The binder covered a broad, largely hydrophobic surface of the target, where strands rich in isoleucine and leucine were bordered by helices and loops bearing aromatic and charged side chains. The target was an ADP-ribosyl cyclase/cyclic ADP-ribose hydrolase from flowering plants (Mesangiospermae), or possibly one domain of it.

Target sequence: MPPPPSSSHKYHVFLSFRGEDTRKTFTDHLYSNLVQAGVNTFRDDEELRKGTEIRSELIQAIEDSMISIVIFSKNYASSSWCLDELLKILECREQHGQLVIPIFYDVNPSEVRRQAGTFDKALSKHKKRFGKEKVARWKAAVKEAANLSGRDLQNVEDGYSNFLKLDFLTFLYW

Starting sequence of the 66-residue minibinder: MSEEEKEFRIEVPGAVLKVVLYPNGKAALYLGSDLQKKYLGDKPFVYELNDREVELLKRFFEEVSR

The predicted pose of the binder on its target:
């Protein structure tokens, strides 16, 4: 029995972002450059969002993407839509091996990983509307995504940091 | 050729996204920006990919490079 044709993803890249923070200063530029390079890119239009539930076509776009780029920014966690997108993105990574790339746009990566500062305030505010179980899932997702990349290489005496640095130099070999 | 590096690179004002496939079967994701440099200093922001992610990245290069 032949395997089905290798599923070609409808999108190469899915962009998850908070438009209030990043659309005009970063995300539109990233989108334009990706499209110009021939990369099929999905960029959700926040102005068309309605209600509190993620739409089925958005879910399908995430499922049909090879790569999801998550752009963390000051107000990312204030949007329940962004948080629900993140949950689905991580589900797709676990179930289908999609690549997830976090980018930290003018936010401290450590604060995002620990859900501190503005992230703590936003997630705590969501508890009343969405309940503590949903918020716990969102917090876990933020922590998981923020730890997928962005290892802090400032402490070179750390054995992990030394291993990562050596692997990087090996990859770039000159 | 199996020893050939492959690179996909996007630069925007103040930032770069680079994905590199190495001949030894490993891959690295480089994320750099003036904003990230504020928090990370001059050190590269490097993410090592697992085997599953490397395979998906190979398909990505095939599709975008034609």
């Amino acid at each position: 029995m032949p395997p089905p044709p290798s599923s070609s993803h409808k999108y190469h890249v899915f962009l998850s972002f908070r438009g209030e923070d990043t659309r005009k200063t970063f995300t539109d530029h990233l989108y334009s450059n990706l499209v110009q390079a021939g990369v099929n890119t999905f960029r959700d239009d926040e102005e068309l969002r309605k209600g509190t539930e993620i739409r089925s076509e958005l879910i399908q776009a995430i499922e049909d993407s090879m790569i999801s780029i998550v752009i963390f920014s000051k107000n990312y966690a204030s949007s329940s839509w962004c948080l629900d997108e993140l949950l689905k993105i991580l589900e797709c990574r676990e179930q289908h091996g999609q690549l997830v790339i976090p980018i930290f746009y003018d936010v401290n990566p450590s604060e995002v990983r620990r859900q501190a500062g503005t992230f703590d305030k936003a997630l705590s505010k969501h508890k009343k509307r969405f309940g503590k179980e949903k918020v716990a899932r969102w917090k876990a997702a933020v922590k998981e995504a923020a730890n997928l990349s962005g290892r802090d290489l400032q402490n070179v005496e750390d054995g992990y940091s030394n291993f990562l640095k050596l692997d990087f130099l090996t990859f770039l070999y000159w | 050729m199996s020893e050939e590096e492959k690179e996909f690179r996007i630069e925007v004002p103040g930032a770069v996204l680079k994905v590199v496939l190495y001949p030894n079967g490993k891959a690295a994701l480089y994320l750099g920006s003036d904003l990230q440099k504020k928090y990370l200093g001059d050190k590269p922001f490097v993410y090592e990919l697992n085997d599953r992610e490397v395979e998906l990245l190979k398909r990505f290069f095939e599709e975008v490079s034609r």

All structures here were modeled, so every effect on binding is a prediction rather than a measurement.

At the start, F8, I10 and V12 on the binder's first strand lay along the target helix running from H29 to A37. Binder L17 and L29 met target I101, the first binder helix covered target Y105 to P109, and the second reached target H12, M66 and R93. Each trial mutated the best binder so far, called the reference, and mutations were carried forward only when they improved on it.

Trial 1, L40Y, performed about like the reference in silico. This leucine in the binder's first helix had no stable target contact, and the tyrosine variant could not be placed reliably, which left no structural explanation.

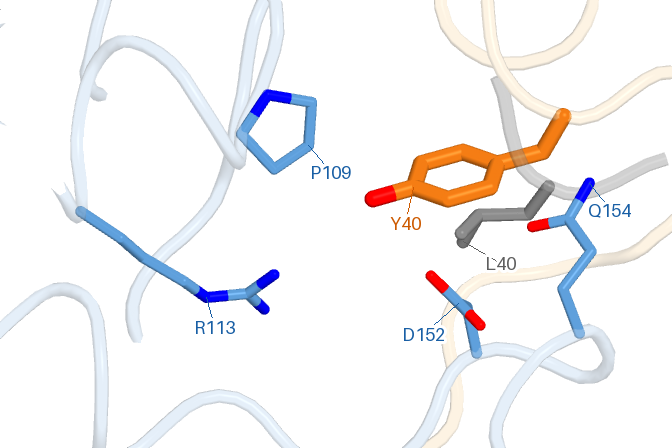
L40Y with target P109, R113, D152 and Q154; in close-ups the old side chain is gray, the new one orange and target residues blue. The close-ups each come from a single predicted structure, whose polar contacts are dashed; the description keeps to bonds found in a majority of the models.

In trial 2, F45W was computed to be roughly neutral. Both rings, projecting from the binder's fourth strand, rested on target S149, so the larger indole apparently had little to add.

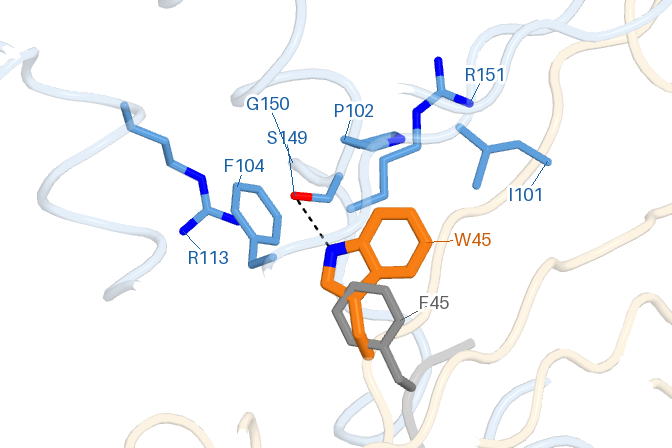
F45W with target F104, S149, G150 and R151.

P44I/R52N, in trial 3, left the design about as likely to bind, by the model. Binder loop position 44 went from no lasting contact to grazing target D152, Q154 and L166, while position 52 in the second helix lost target G97. The binder shifted and brought its L57 against target L99, so gains and losses may have canceled.

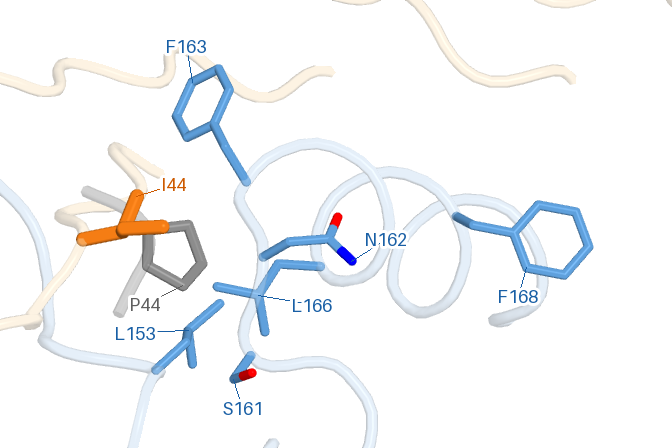
P44I with target L153, F163, L166 and F168.

Trial 4, E48W/E63Y, underperformed in silico. Binder E48, on the fourth strand, had sat near the like-charged target D167, and binder E63, on the second helix, had hydrogen-bonded to target H12. Losing that bond may have outweighed any relief of repulsion, but the variant's pose was too uncertain to tell.

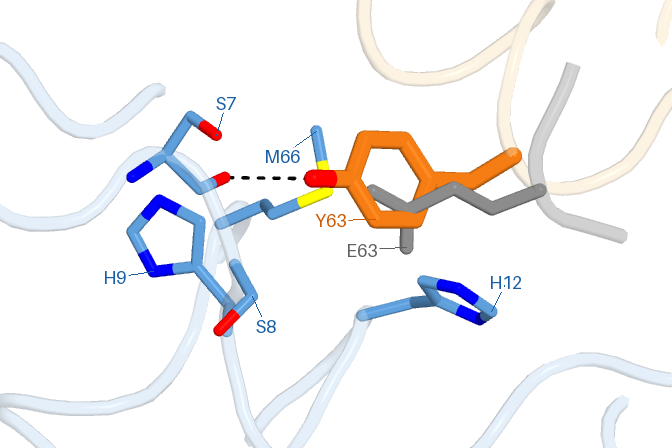
E63Y with target S7, H9, H12 and M66.

In trial 5, V19L/V64I was computed to be strongly favorable and became the reference. On the binder's second strand, V19 had made no consistent contact, whereas leucine just reached target I67, L99 and I101. In the second helix, V64 had rested on target H12, and isoleucine brushed H12, G38 and V39. Binder V16 and Y22 also gained packing on target F171 and F163, respectively, although binder E5 neared the like-charged target D167. Slightly larger aliphatic groups may have seated the binder better overall, but neither mutation could be credited alone.

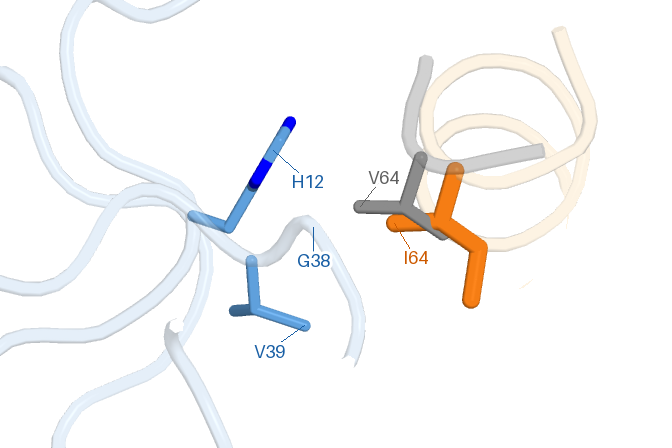
V64I with target H12, G38 and V39.

Trial 6 introduced R52T/E63Y, and the design was far less likely to bind, by the model. In the binder's second helix, threonine settled on target G97, where arginine had skimmed R93 through G97. Tyrosine lay against target H12 and M66 but lacked the glutamate's hydrogen bond to H12, and binder V12 lost target L30. The missing bond was a plausible cost, though the mutations were not separated.

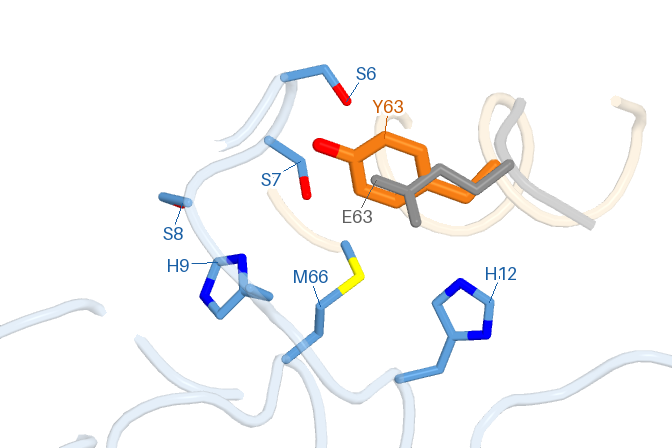
E63Y with target S6, S7, H12 and M66.

L40Y returned in trial 7 and was computed to make little difference. Binder L40 now lay on target P109, as did the tyrosine that replaced it. Changes elsewhere seemed to balance, including a new salt bridge from binder K18 to target D167 and lost packing between binder V16 and target F171.

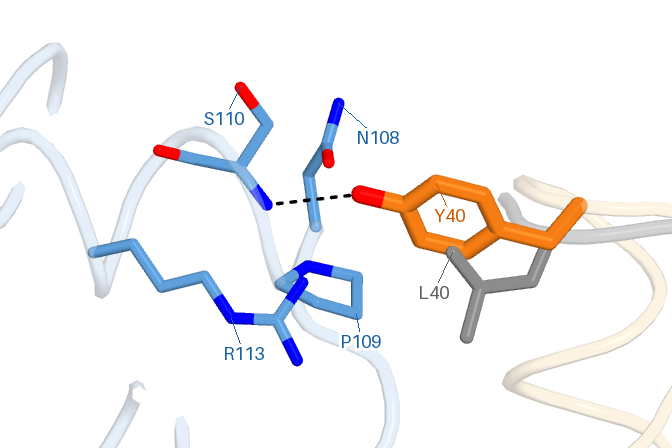
L40Y with target N108, P109, S110 and R113.

Trial 8, L19F, roughly matched the reference in silico. The ring pressed on target I101, which leucine had only grazed, but binder V16, Y47 and L49 each lost packing. Extra bulk on the second strand may have traded a closer local fit for a looser one elsewhere.

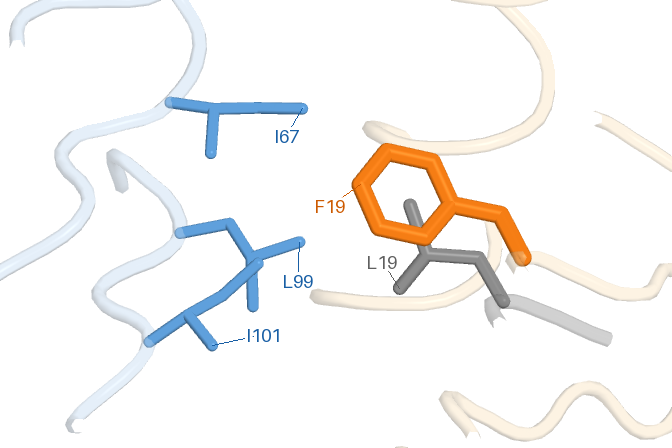
L19F with target I67, L99 and I101.

With F45Q, trial 9 outperformed the reference in silico and replaced it. The phenylalanine had by now been resting on target F104, P109 and S149, whereas glutamine lightly touched S149, G150, R151 and D152. Binder L35 and I64 gained packing, Y22 lost some, and E5 moved away from target D167. Since tryptophan had brought no gain here, a flexible amide may have suited this polar stretch better than an aromatic ring.

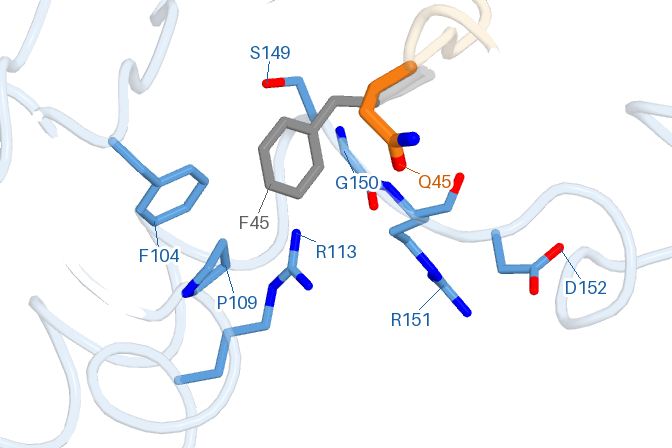
F45Q with target F104, P109 and S149 through D152.

Q36V, in trial 10, was computed to be strongly unfavorable. From the binder's first helix, glutamine had lain against target F104 and hydrogen-bonded to its backbone. Valine, short and unable to form that bond, kept no stable contact. The pose shifted and binder F8 and V12 lost packing, suggesting that the glutamine had helped position the binder.

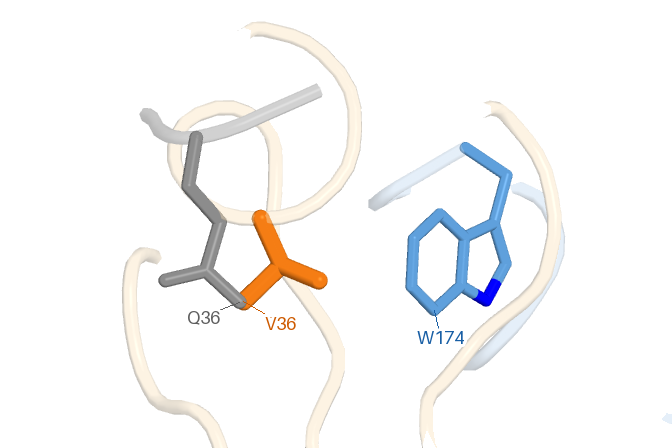
Q36V with target W174, the old binder overlaid on the new pose.

In trial 11, E11Y underperformed in silico by a wide margin. The first-strand glutamate had only brushed target N33, and the tyrosine residue formed a backbone hydrogen bond to it. However, the binder moved, and its F8, V12 and Q36 lost packing on target L34, N33 and F104, respectively. That disruption probably cost more than the bond supplied.

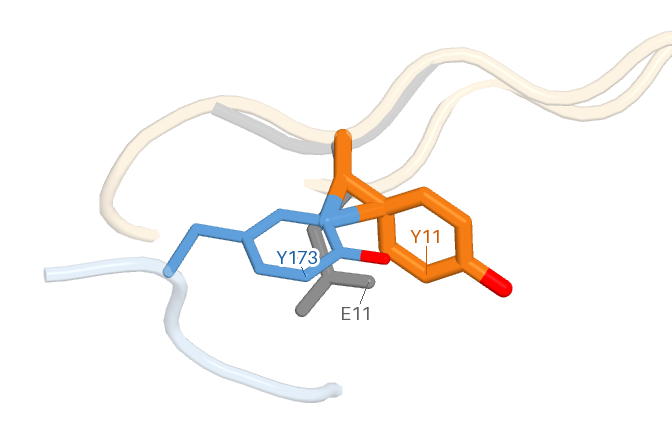
E11Y with target Y173.

Trial 12 brought L35A, which made the design more likely to bind, by the model, and was carried forward. Leucine in the binder's first helix had touched target F26 and Y105, while alanine sat on F104. Binder K18 and Y22 gained packing on target F171 and F163, though binder Q36 and I64 lost some and E5 again approached target D167. The small methyl group may have let the helix settle more comfortably against the target.

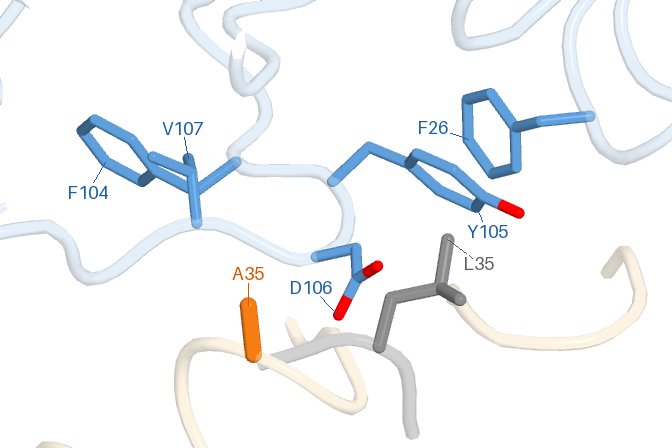
L35A with target F26, F104 and Y105.

For K37L, in trial 13, the computed effect was strongly unfavorable. The first-helix lysine had lain on target W174, whose indole ring suits a long, positively charged side chain. Leucine did not hold that contact. Binder L17 and L31 also left target I101, and a salt bridge gained between binder K38 and target D106 apparently could not compensate.

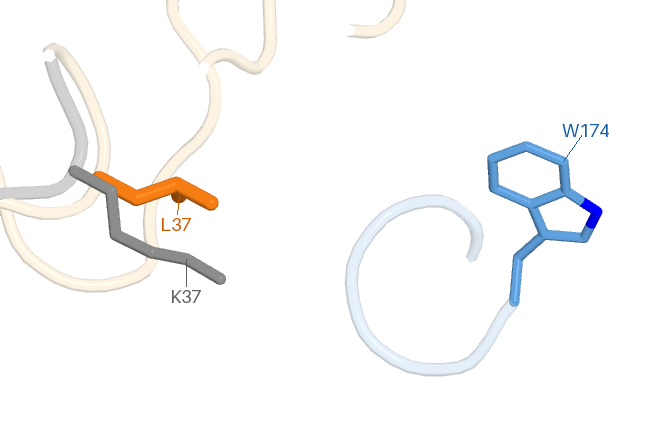
K37L with target W174.

Trial 14, I10V, came out about level with the reference in silico. Packing at this first-strand position moved from target N33 and L34 to L30 and N33, and binder K18 gained a salt bridge to target D167. Either branched hydrophobic residue seemed adequate against this target helix.

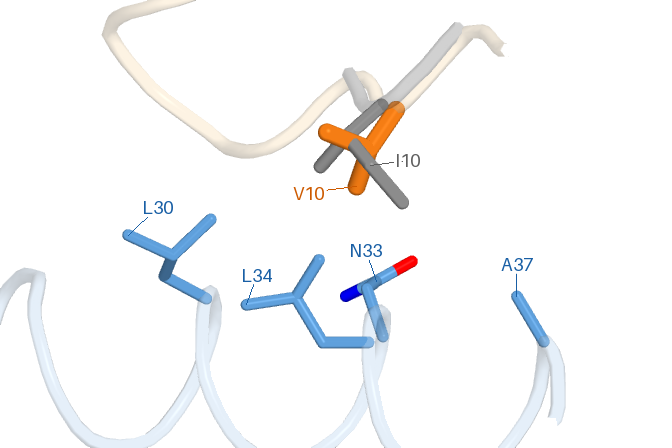
I10V with target L30, N33, L34 and A37.

In trial 15, D42N/E53I was about as likely to bind as the reference, by the model. Binder loop position 42, previously without a stable partner, grazed target L172. In the second helix, isoleucine kept the packing on target L99 but gave up the salt bridge to R93. New contacts from binder Y47, E48 and L49 to target L153 and Q154 may have offset that loss.

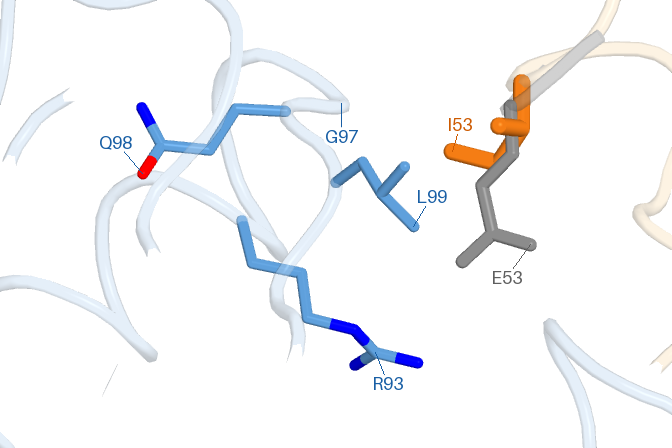
E53I with target R93, G97, Q98 and L99.

L17W, in trial 16, greatly underperformed in silico. The second-strand leucine had sat on target I101, whereas tryptophan reached L34 and L172. The binder shifted, and its F8 lost target L34 and V39. Despite some new packing elsewhere, the indole was probably too large to preserve the original fit.

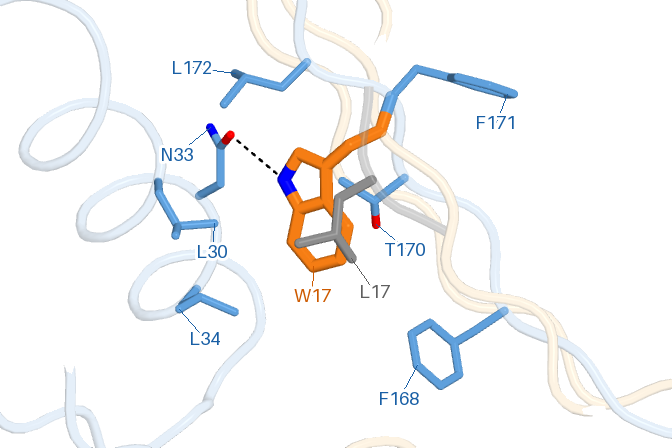
L17W with target L30, L34, F171 and L172, the old binder overlaid on the new pose.

Trial 17 combined R9W/E63Y and was computed to be unfavorable. On the binder's first strand, position 9 exchanged a glancing contact with target F171 for one with W174. Tyrosine at binder position 63 hydrogen-bonded to the backbone of target S6 and S7 but again lacked the bond to H12. Every variant carrying E63Y had underperformed, which cast suspicion on it, although it was never tested alone.

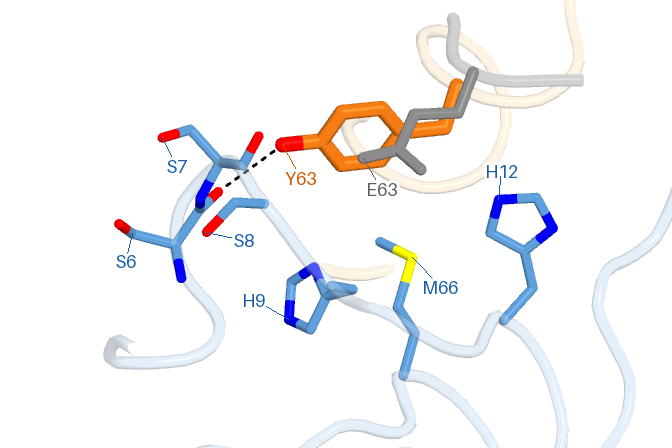
E63Y with target S6, S7, H12 and M66.

In trial 18, R59K made no appreciable difference in silico. The second-helix arginine had skimmed target H9 and M66, while lysine rested on M66 and hydrogen-bonded to S8. The charge was conserved, and a bond to the target's probably mobile N-terminal loop may have been worth little.

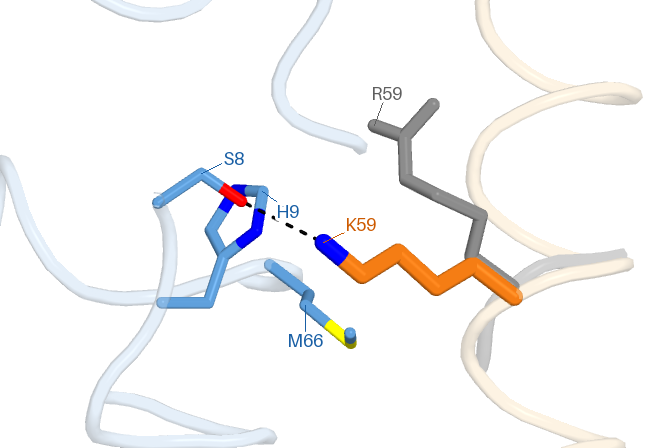
R59K with target S8, H9 and M66.

S33D/Y39T, in trial 19, made binding much less likely, by the model. Serine on the binder's third strand had lightly touched target F104 and W174, and aspartate kept neither contact. In the first helix, tyrosine had covered target V107, N108 and P109, whereas threonine met Y105 instead. Losing the ring, placing a charge near aromatic residues, or both could have been responsible.

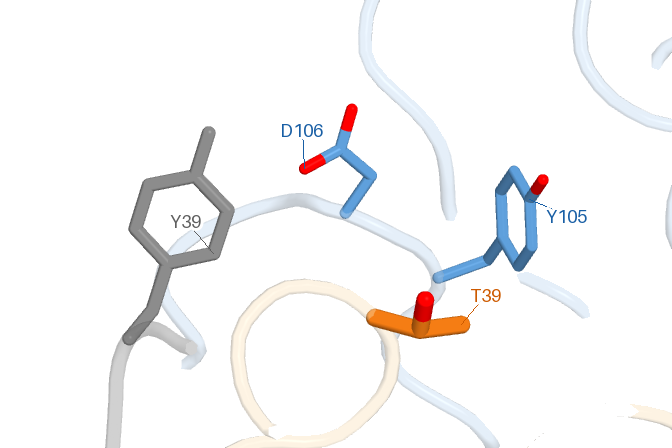
Y39T with target Y105 and D106, the old binder overlaid on the new pose.

The best design overall came from trial 12 and carried V19L/L35A/F45Q/V64I. It far outperformed the start in silico, and its interface was predicted with confidence.

Final sequence: MSEEEKEFRIEVPGAVLKLVLYPNGKAALYLGSDAQKKYLGDKPQVYELNDREVELLKRFFEEISR

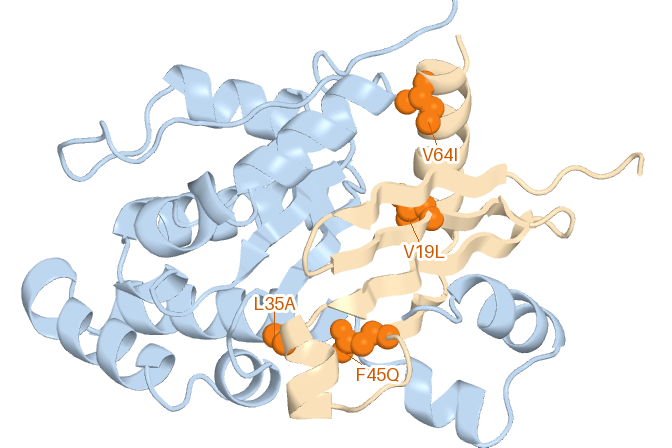
The whole final complex, with the target pale blue, the binder pale orange and side chains that differ from the start as orange spheres.

Against this target, the predictions favored a hydrophobic binder sheet, with F8, I10 (or valine) and V12 along the target helix around N33, and L17, L29 and L31 on target I101. Binder V16, K18, Y22 and Y30 covered the target region from F163 to W174. Leucine at binder position 19 and isoleucine at 64 were favored as a pair, and glutamine was preferred to an aromatic ring at 45.

In the binder's first helix, the model favored a small residue at 35, glutamine at 36 and lysine at 37 against target W174, while Y39 covered target V107 to P109. In the second helix, F60 lay among target H12, V39, M66 and I67, and glutamate at 63 supplied a hydrogen bond to target H12. The predictions argued against bulky aromatics at binder positions 11 and 17, against aliphatic replacements at 36 and 37 and, less certainly because they were tested only in pairs, against E63Y, S33D and Y39T. A new local contact was seldom enough when packing elsewhere on the interface was lost.